The surface this binder covers on its target, an FeS cluster biogenesis domain-containing protein from Paenibacillaceae, is formed mainly by a short helix and a neighbouring loop. Valines and a phenylalanine make up a hydrophobic centre, bordered by charged and polar side chains.

The target sequence is: MRITFKTAAVEALKPYLEDGKGILKLVYDTEGCGCVVNGVSALHIVGQASPGDVIGEGDPFPFLYEERYEVFFEPELKLDYNPARQAFILASDSQIYSHDLRFFPQGTATF

The starting design, a helical minibinder of 80 residues, is: SMMQRMFRRLIPSNRRAYRILVRKAEKGEAVLEQVEILIQAFSSLIQIIKDSRYYEEFREHVEELEEILRKIEAMHRALQ

Co-folded model of the target and the binder:
């Protein structure tokens, strides 16, 4: 899986990722609905990989994702950021996965 | 309705996931875990549609999903 980060997304994420302070992870969260068919994507900053994580091809940031859920994502994605809405946007050339991708800079904790 | 919108979103998403699964298998990638996940996803979606008041509206989509599910189940048997 490859993610290309737009400039606004790079600027928004840099404080959490530079100097090796954290690792970006694309999460497919099934906890909200309790079923795999209706998972919700989110971004987390984590300190380390978990079992089942693999490294995706990020430009410029490497990222973790769970290999078992890779089948739900197209192989090439783009991440953008809308500063006015403070929202990340995850898309491919063919569709938008989220207009307001949830971002958890302290792992699974919700603020 | 919110349920009809959910079905219209999930049906193409699962169809895309099947295409991705097939491409991974054609490249010789290990796919057993992905096969198991898609069996769960397709089975759940089919049952949710059949149990809804909208089943007749989506009958042809369910038939397509069931055909795909049979193909995924055949892949699963071949991998065991």
């Amino acid at each position: 899986m490859r993610i290309t980060f737009k400039t606004a997304a790079v600027e928004a994420l840099k404080p959490y990722l530079e100097d090796g302070k954290g690792i970006l992870k694309l999460v497919y969260d099934t906890e909200g609905c309790g079923c795999v068919v209706n998972g919700v994507s989110a971004l987390h900053i984590v300190g380390q990989a978990s079992p089942g994580d693999v490294i995706g091809e990020g430009d410029p940031f490497p990222f973790l994702y769970e290999e078992r859920y890779e089948v739900f994502f197209e192989p090439e994605l783009k991440l953008d950021y809308n500063p006015a809405r403070q929202a990340f946007i995850l898309a491919s050339d063919s569709q938008i996965y989220s207009h307001d991708l949830r971002f958890f800079p302290q792992g699974t904790a919700t603020f | 309705s919110m349920m009809q919108r959910m079905f219209r979103r999930l049906i193409p998403s699962n169809r895309r996931a099947y295409r991705i699964l097939v491409r991974k298998a054609e490249k010789g990638e290990a796919v057993l875990e992905q096969v198991e996940i898609l069996i769960q996803a397709f089975s759940s979606l089919i049952q949710i549609i059949k149990d809804s008041r909208y089943y007749e509206e989506f009958r042809e989509h369910v038939e397509e999903l069931e055909e795909i599910l049979r193909k995924i189940e055949a892949m699963h048997r071949a991998l065991q």

Every structure here is a computed model, and the variants are ranked by assessing those modelled interfaces, with nothing measured.

At the start, the binder's A17 and I20 on helix 1 and I37, L38 and A41 on helix 2 together cover the target's V36, V37, V71 and F72. Around them, binder R9 and R16 hydrogen-bond to target N38 and Q95, and binder K24 forms a salt bridge with target E70. Each design is built on, and compared with, the best so far, the incumbent.

A17E in the binder is expected to lower affinity for the target sharply. The alanine lies against target V71 and F72, and with glutamate the binder has no reliable placement. A larger, charged group probably cannot afford to shed its water in this hydrophobic spot.

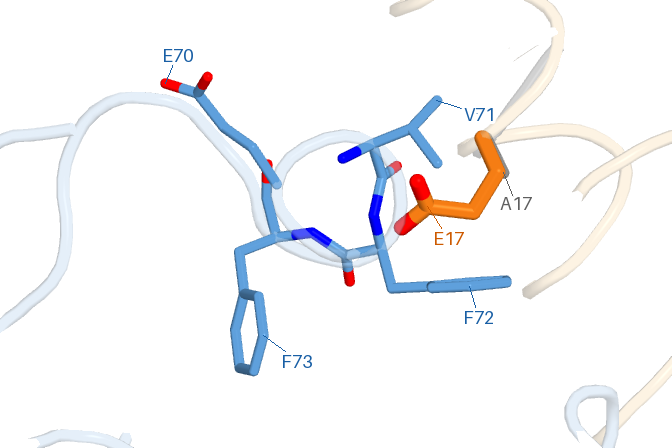
A17E overlaid on the earlier pose, with the old side chain gray, the new one orange, and target E70, V71, F72 and F73 blue. Dashes in these pictures mark polar contacts in a single prediction; the text follows the consensus of the predictions, so the two can differ.

A17L with I37E greatly weakens predicted binding. Both original side chains touch target F72, and the isoleucine also reaches target V36, R68 and Y69. No dependable pose emerges, so crowding by the leucine and burial of the glutamate both remain possible causes.

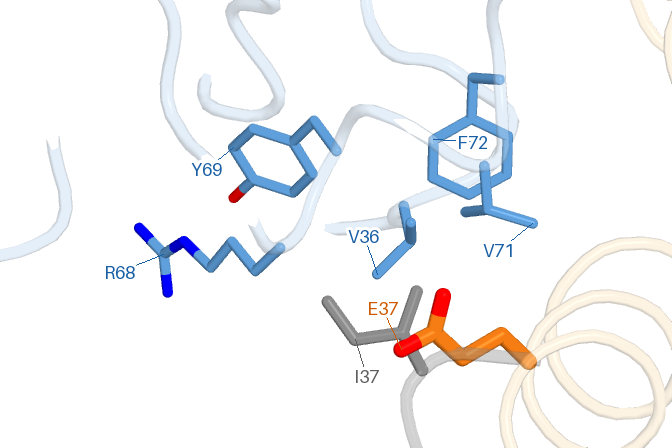
I37E with target V36, R68, Y69, V71 and F72.

For the A41G variant, the computed strength of binding shrinks. The alanine's methyl group rests on target V37, and without it the pose becomes uncertain. Glycine may cost both that contact and some stability in helix 2.

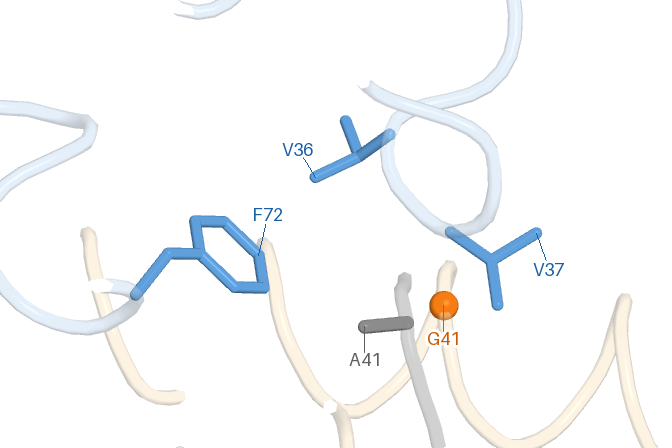
A41G with target V36, V37 and F72.

With S13K, the binder is predicted to hold the target far more tightly. The serine on helix 1 has no consistent partner, whereas lysine lies along target Y28 and F72 and hydrogen-bonds to Y28 and to the backbone of target V37 and G39. Its long aliphatic stem seems to suit the aromatic rings while delivering an amine to the loop. Binder L10 and L45 also gain contacts with that loop, and this design becomes the incumbent.

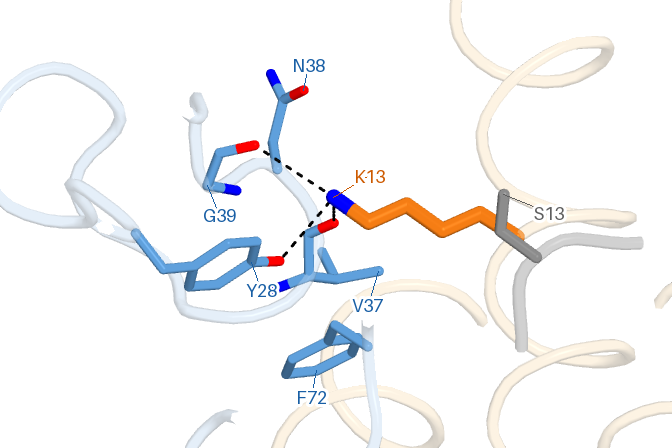
S13K with target Y28, V37, N38, G39 and F72.

I37E, applied alone to this binder, yields a much looser predicted complex. Glutamate still meets target R68 and Y69 but gives up V36 and F72, and binder K13 also leaves that phenylalanine. The nearby arginine apparently cannot compensate for placing a charge at the hydrophobic centre.

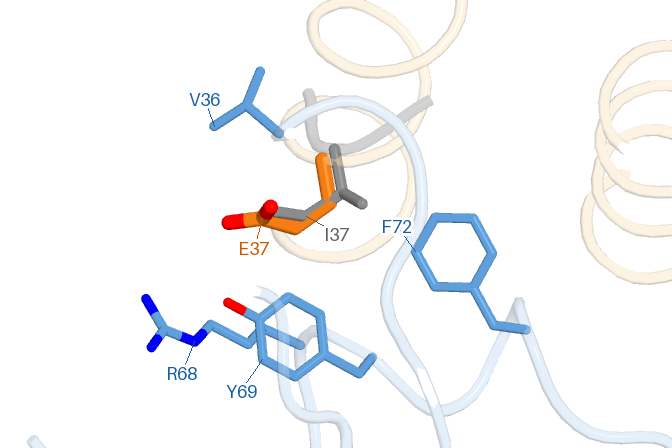
I37E with target V36, R68, Y69 and F72.

E33W with Q34Y is expected to leave affinity about where it is. On helix 2, tryptophan removes a negative charge near target E67 and lies against both E67 and R68. Tyrosine keeps the glutamine's hydrogen bond to the target E67 backbone and its contact with V71, adding R68 and E70. Binder K13, A17 and I37 lose some central packing, however, which may cancel the gains. The incumbent stays.

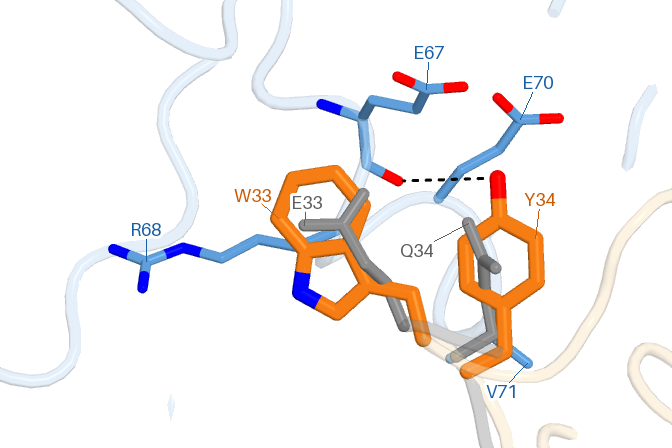
Q34Y and E33W with target E67, R68, E70 and V71.

L10T with K13H weakens modelled binding. Threonine preserves the leucine's contacts with target V37 and N38. Histidine retains the interactions with target Y28 and F72 but lacks the lysine's hydrogen bonds to the loop backbone. Its shorter reach is the likelier cause, although the two substitutions are not separated.

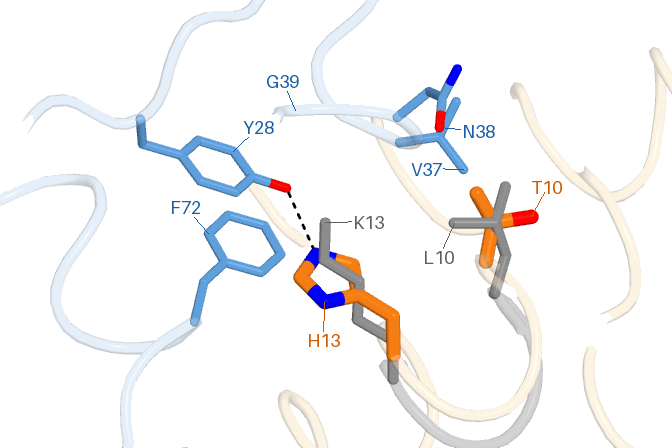
K13H and L10T with target Y28, V37, N38, G39 and F72.

For the variant carrying K13M and S44T, predicted binding strength falls steeply. Methionine approaches lysine in length but has no amine, and it only grazes target Y28 and V37. Threonine on helix 2 sits more firmly on target V37 than serine does, so the missing hydrogen bonds at binder position 13 look like the main cost.

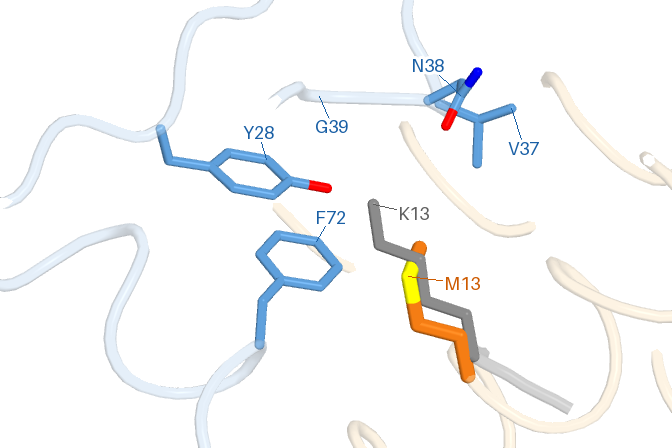
K13M with target Y28, V37, N38, G39 and F72.

With I20L and L21G, the binder is predicted to hold the target about as well as the incumbent does. The new leucine keeps target E74 but loses V71, which binder position 21 only brushes either way. This stretch of helix 1 seems to tolerate somewhat thinner packing. Neither substitution is carried forward.

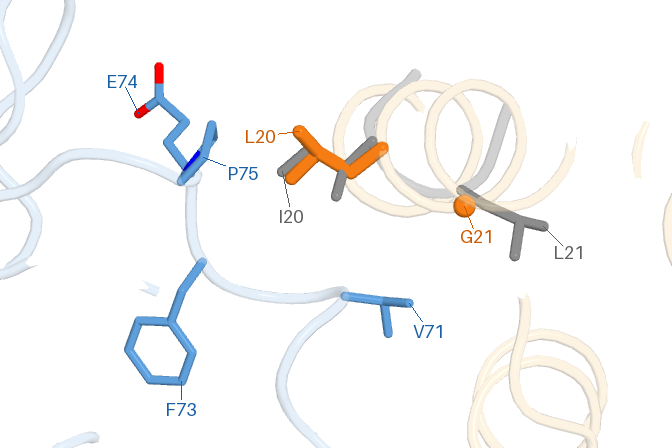
I20L and L21G with target V71, F73, E74 and P75.

L38V and A41W, applied together, yield a far looser binder in the prediction. The original leucine covers target V71 and F72 and the alanine meets target V37 and F72, while the variant cannot be placed with confidence. Tryptophan probably overfills the alanine's space, though shortening the leucine may contribute.

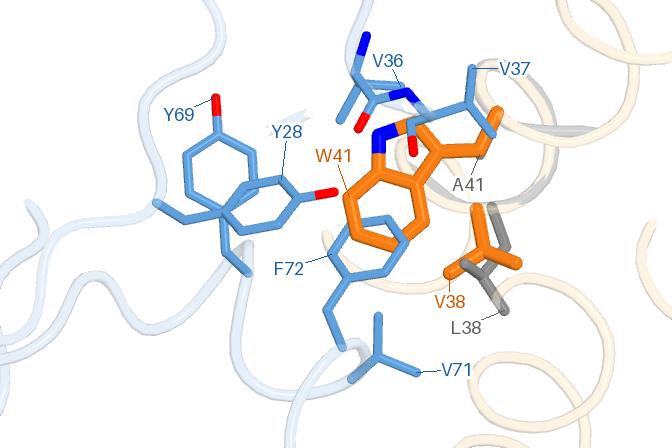
A41W and L38V overlaid on the earlier pose, with target Y28, V36, V37, Y69, V71 and F72.

Q34N with I37V is expected to raise affinity. Asparagine stays on target V71 and hydrogen-bonds to the backbone of both E67 and R68, where glutamine bonds only to E67. Valine releases target V36 but keeps R68, Y69 and F72. The shorter pair may seat helix 2 better against the target helix, although neither can be credited alone. Both join S13K in the incumbent.

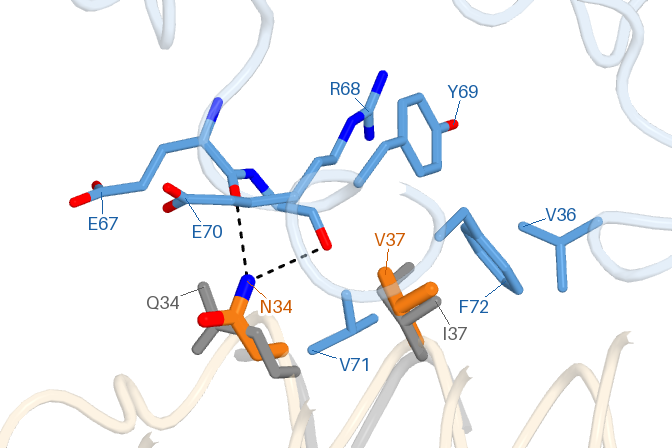
I37V and Q34N with target V36 and the stretch from E67 to F72.

E67R, on the binder's own third helix, has no appreciable effect on predicted binding. Neither side chain makes lasting contact with the target, which presumably explains why reversing the charge matters so little. It is not retained.

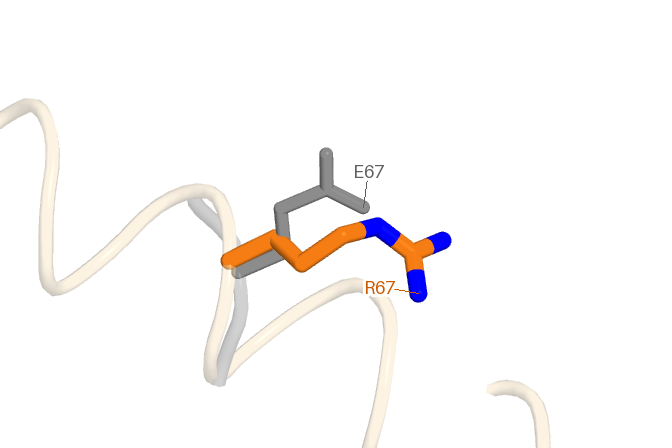
Binder E67R, with no target residue near enough to draw.

For the Q40L variant, the computed strength of binding persists. Leucine on helix 2 settles against target V36, which the glutamine only skims. That added hydrophobic contact appears to be worth little, and the incumbent stands.

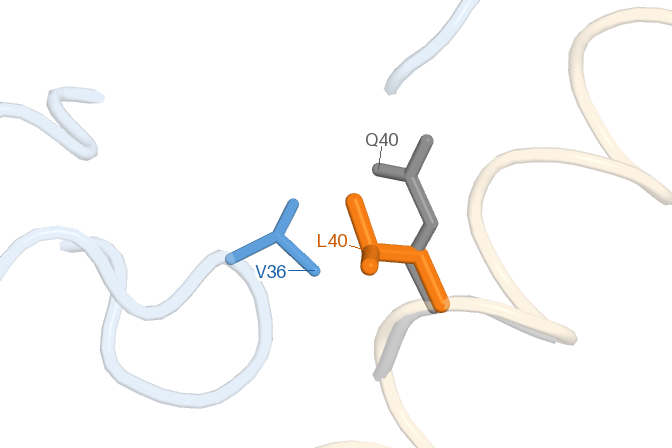
Q40L with target V36.

With K13E and I20F, the binder is predicted to hold the target far more loosely. Glutamate loses all the lysine's contacts, as one might expect of a carboxylate that cannot donate hydrogen bonds to backbone carbonyls. Phenylalanine keeps target V71 but trades F73 and E74 for E70. Losing the lysine probably dominates, in line with the other replacements there.

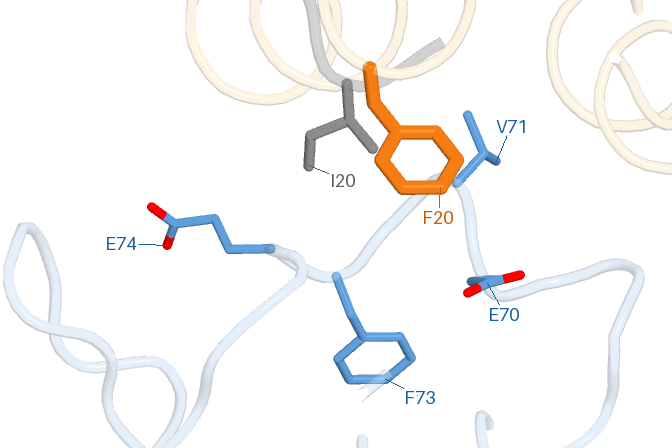
I20F with target E70, V71, F73 and E74.

A41I, applied to the incumbent, yields a looser modelled complex. Isoleucine touches target V37 and F72 just as alanine does, but binder K13 loses its hydrogen bond to the target V37 backbone, and the binder's own V37 comes off target F72. Despite some new packing elsewhere, the extra bulk seems to displace its neighbours. Given the glycine result, alanine looks like the size that fits.

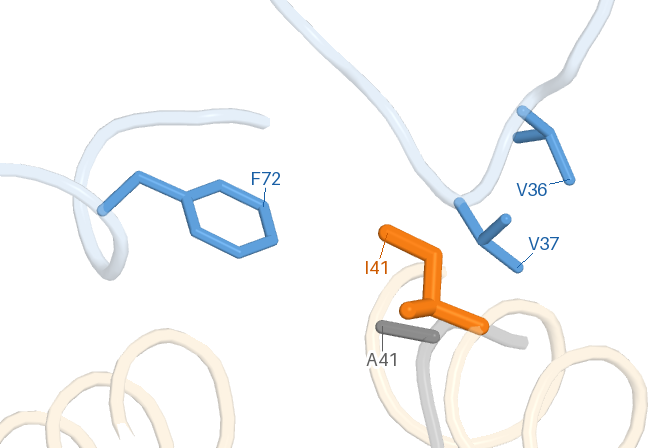
A41I with target V36, V37 and F72.

K24L with Q40E is expected to lower affinity greatly. Leucine cannot keep the lysine's salt bridge to target E70, and glutamate puts a charge where glutamine lightly touches target V36. Either could hurt, and without a trustworthy pose the contacts cannot settle which.

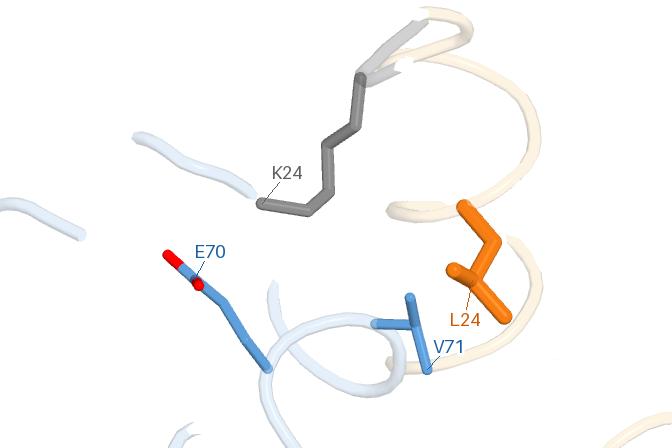
K24L overlaid on the earlier pose, with target E70 and V71.

L10F with L21V weakens predicted binding. Phenylalanine still meets target V37 and N38, and valine still meets target V71, so the direct contacts explain little. Elsewhere, binder R9 loses its hydrogen bond to target N38 and binder L38 and A41 lose some central packing, which suggests a shift in seating.

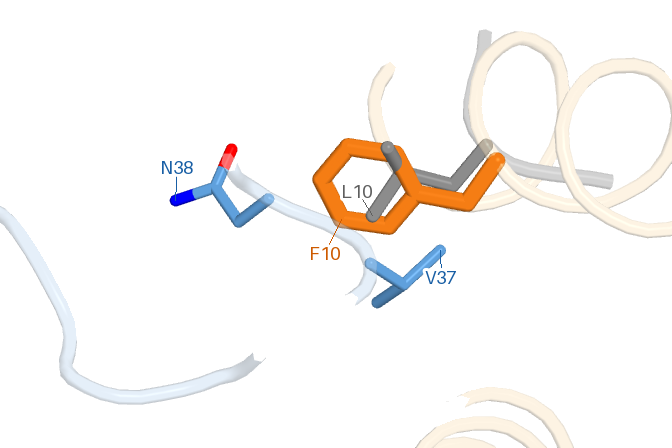
L10F with target V37 and N38.

For the variant carrying N14L and S44E, the predicted strength of binding grows. Leucine on helix 1 rests on target V37, which the asparagine scarcely reaches. Glutamate replaces a serine with no stable partner, lying against target C35 and V36 and hydrogen-bonding to the backbone of target V36 and V37. Backbone NH groups are natural partners for a carboxylate, so both substitutions plausibly help secure the loop, though their shares are unknown. Both are kept.

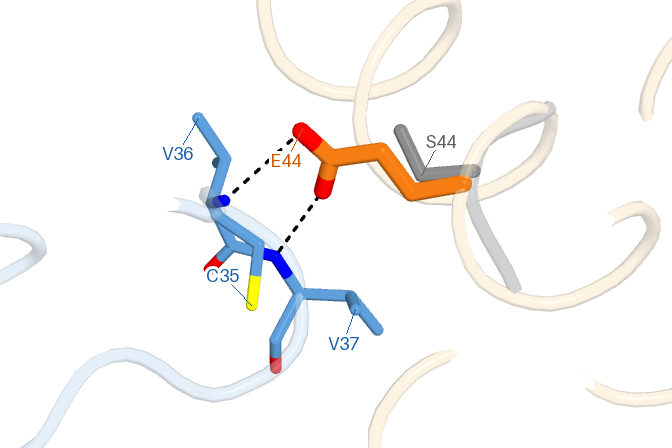
S44E with target C35, V36 and V37.

The best design overall carries S13K, N14L, Q34N, I37V and S44E. It ranks far above the start, and its interface is predicted with confidence.

Its sequence is: SMMQRMFRRLIPKLRRAYRILVRKAEKGEAVLENVEVLIQAFSELIQIIKDSRYYEEFREHVEELEEILRKIEAMHRALQ

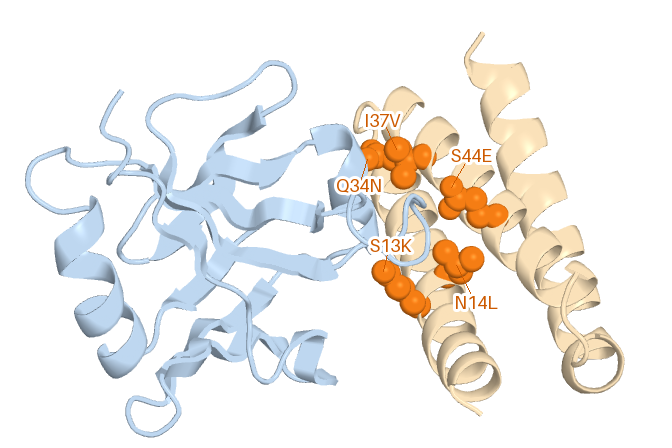
The final complex, with the target pale blue, the binder pale orange, and side chains that differ from the start as orange spheres.

The predictions favor a binder that covers this target's hydrophobic centre with modest side chains and hydrogen-bonds to the backbone around it. Lysine at binder position 13 has the clearest support, linking target Y28 to the loop, and every design that replaces it fares worse. At the centre, the preferred binder residues are alanine at 17 and 41, valine or isoleucine at 37, and leucine at 10 and 38. Asparagine at 34 is favored together with valine at 37, and glutamate at 44 together with leucine at 14. The salt bridge from binder K24 to target E70 is probably worth keeping, while binder positions 20, 21, 33, 40 and 67 tolerate at least some change. The models argue against acidic side chains at binder positions 17 and 37, against shrinking or enlarging the alanine at 41, and against giving up the amine at 13.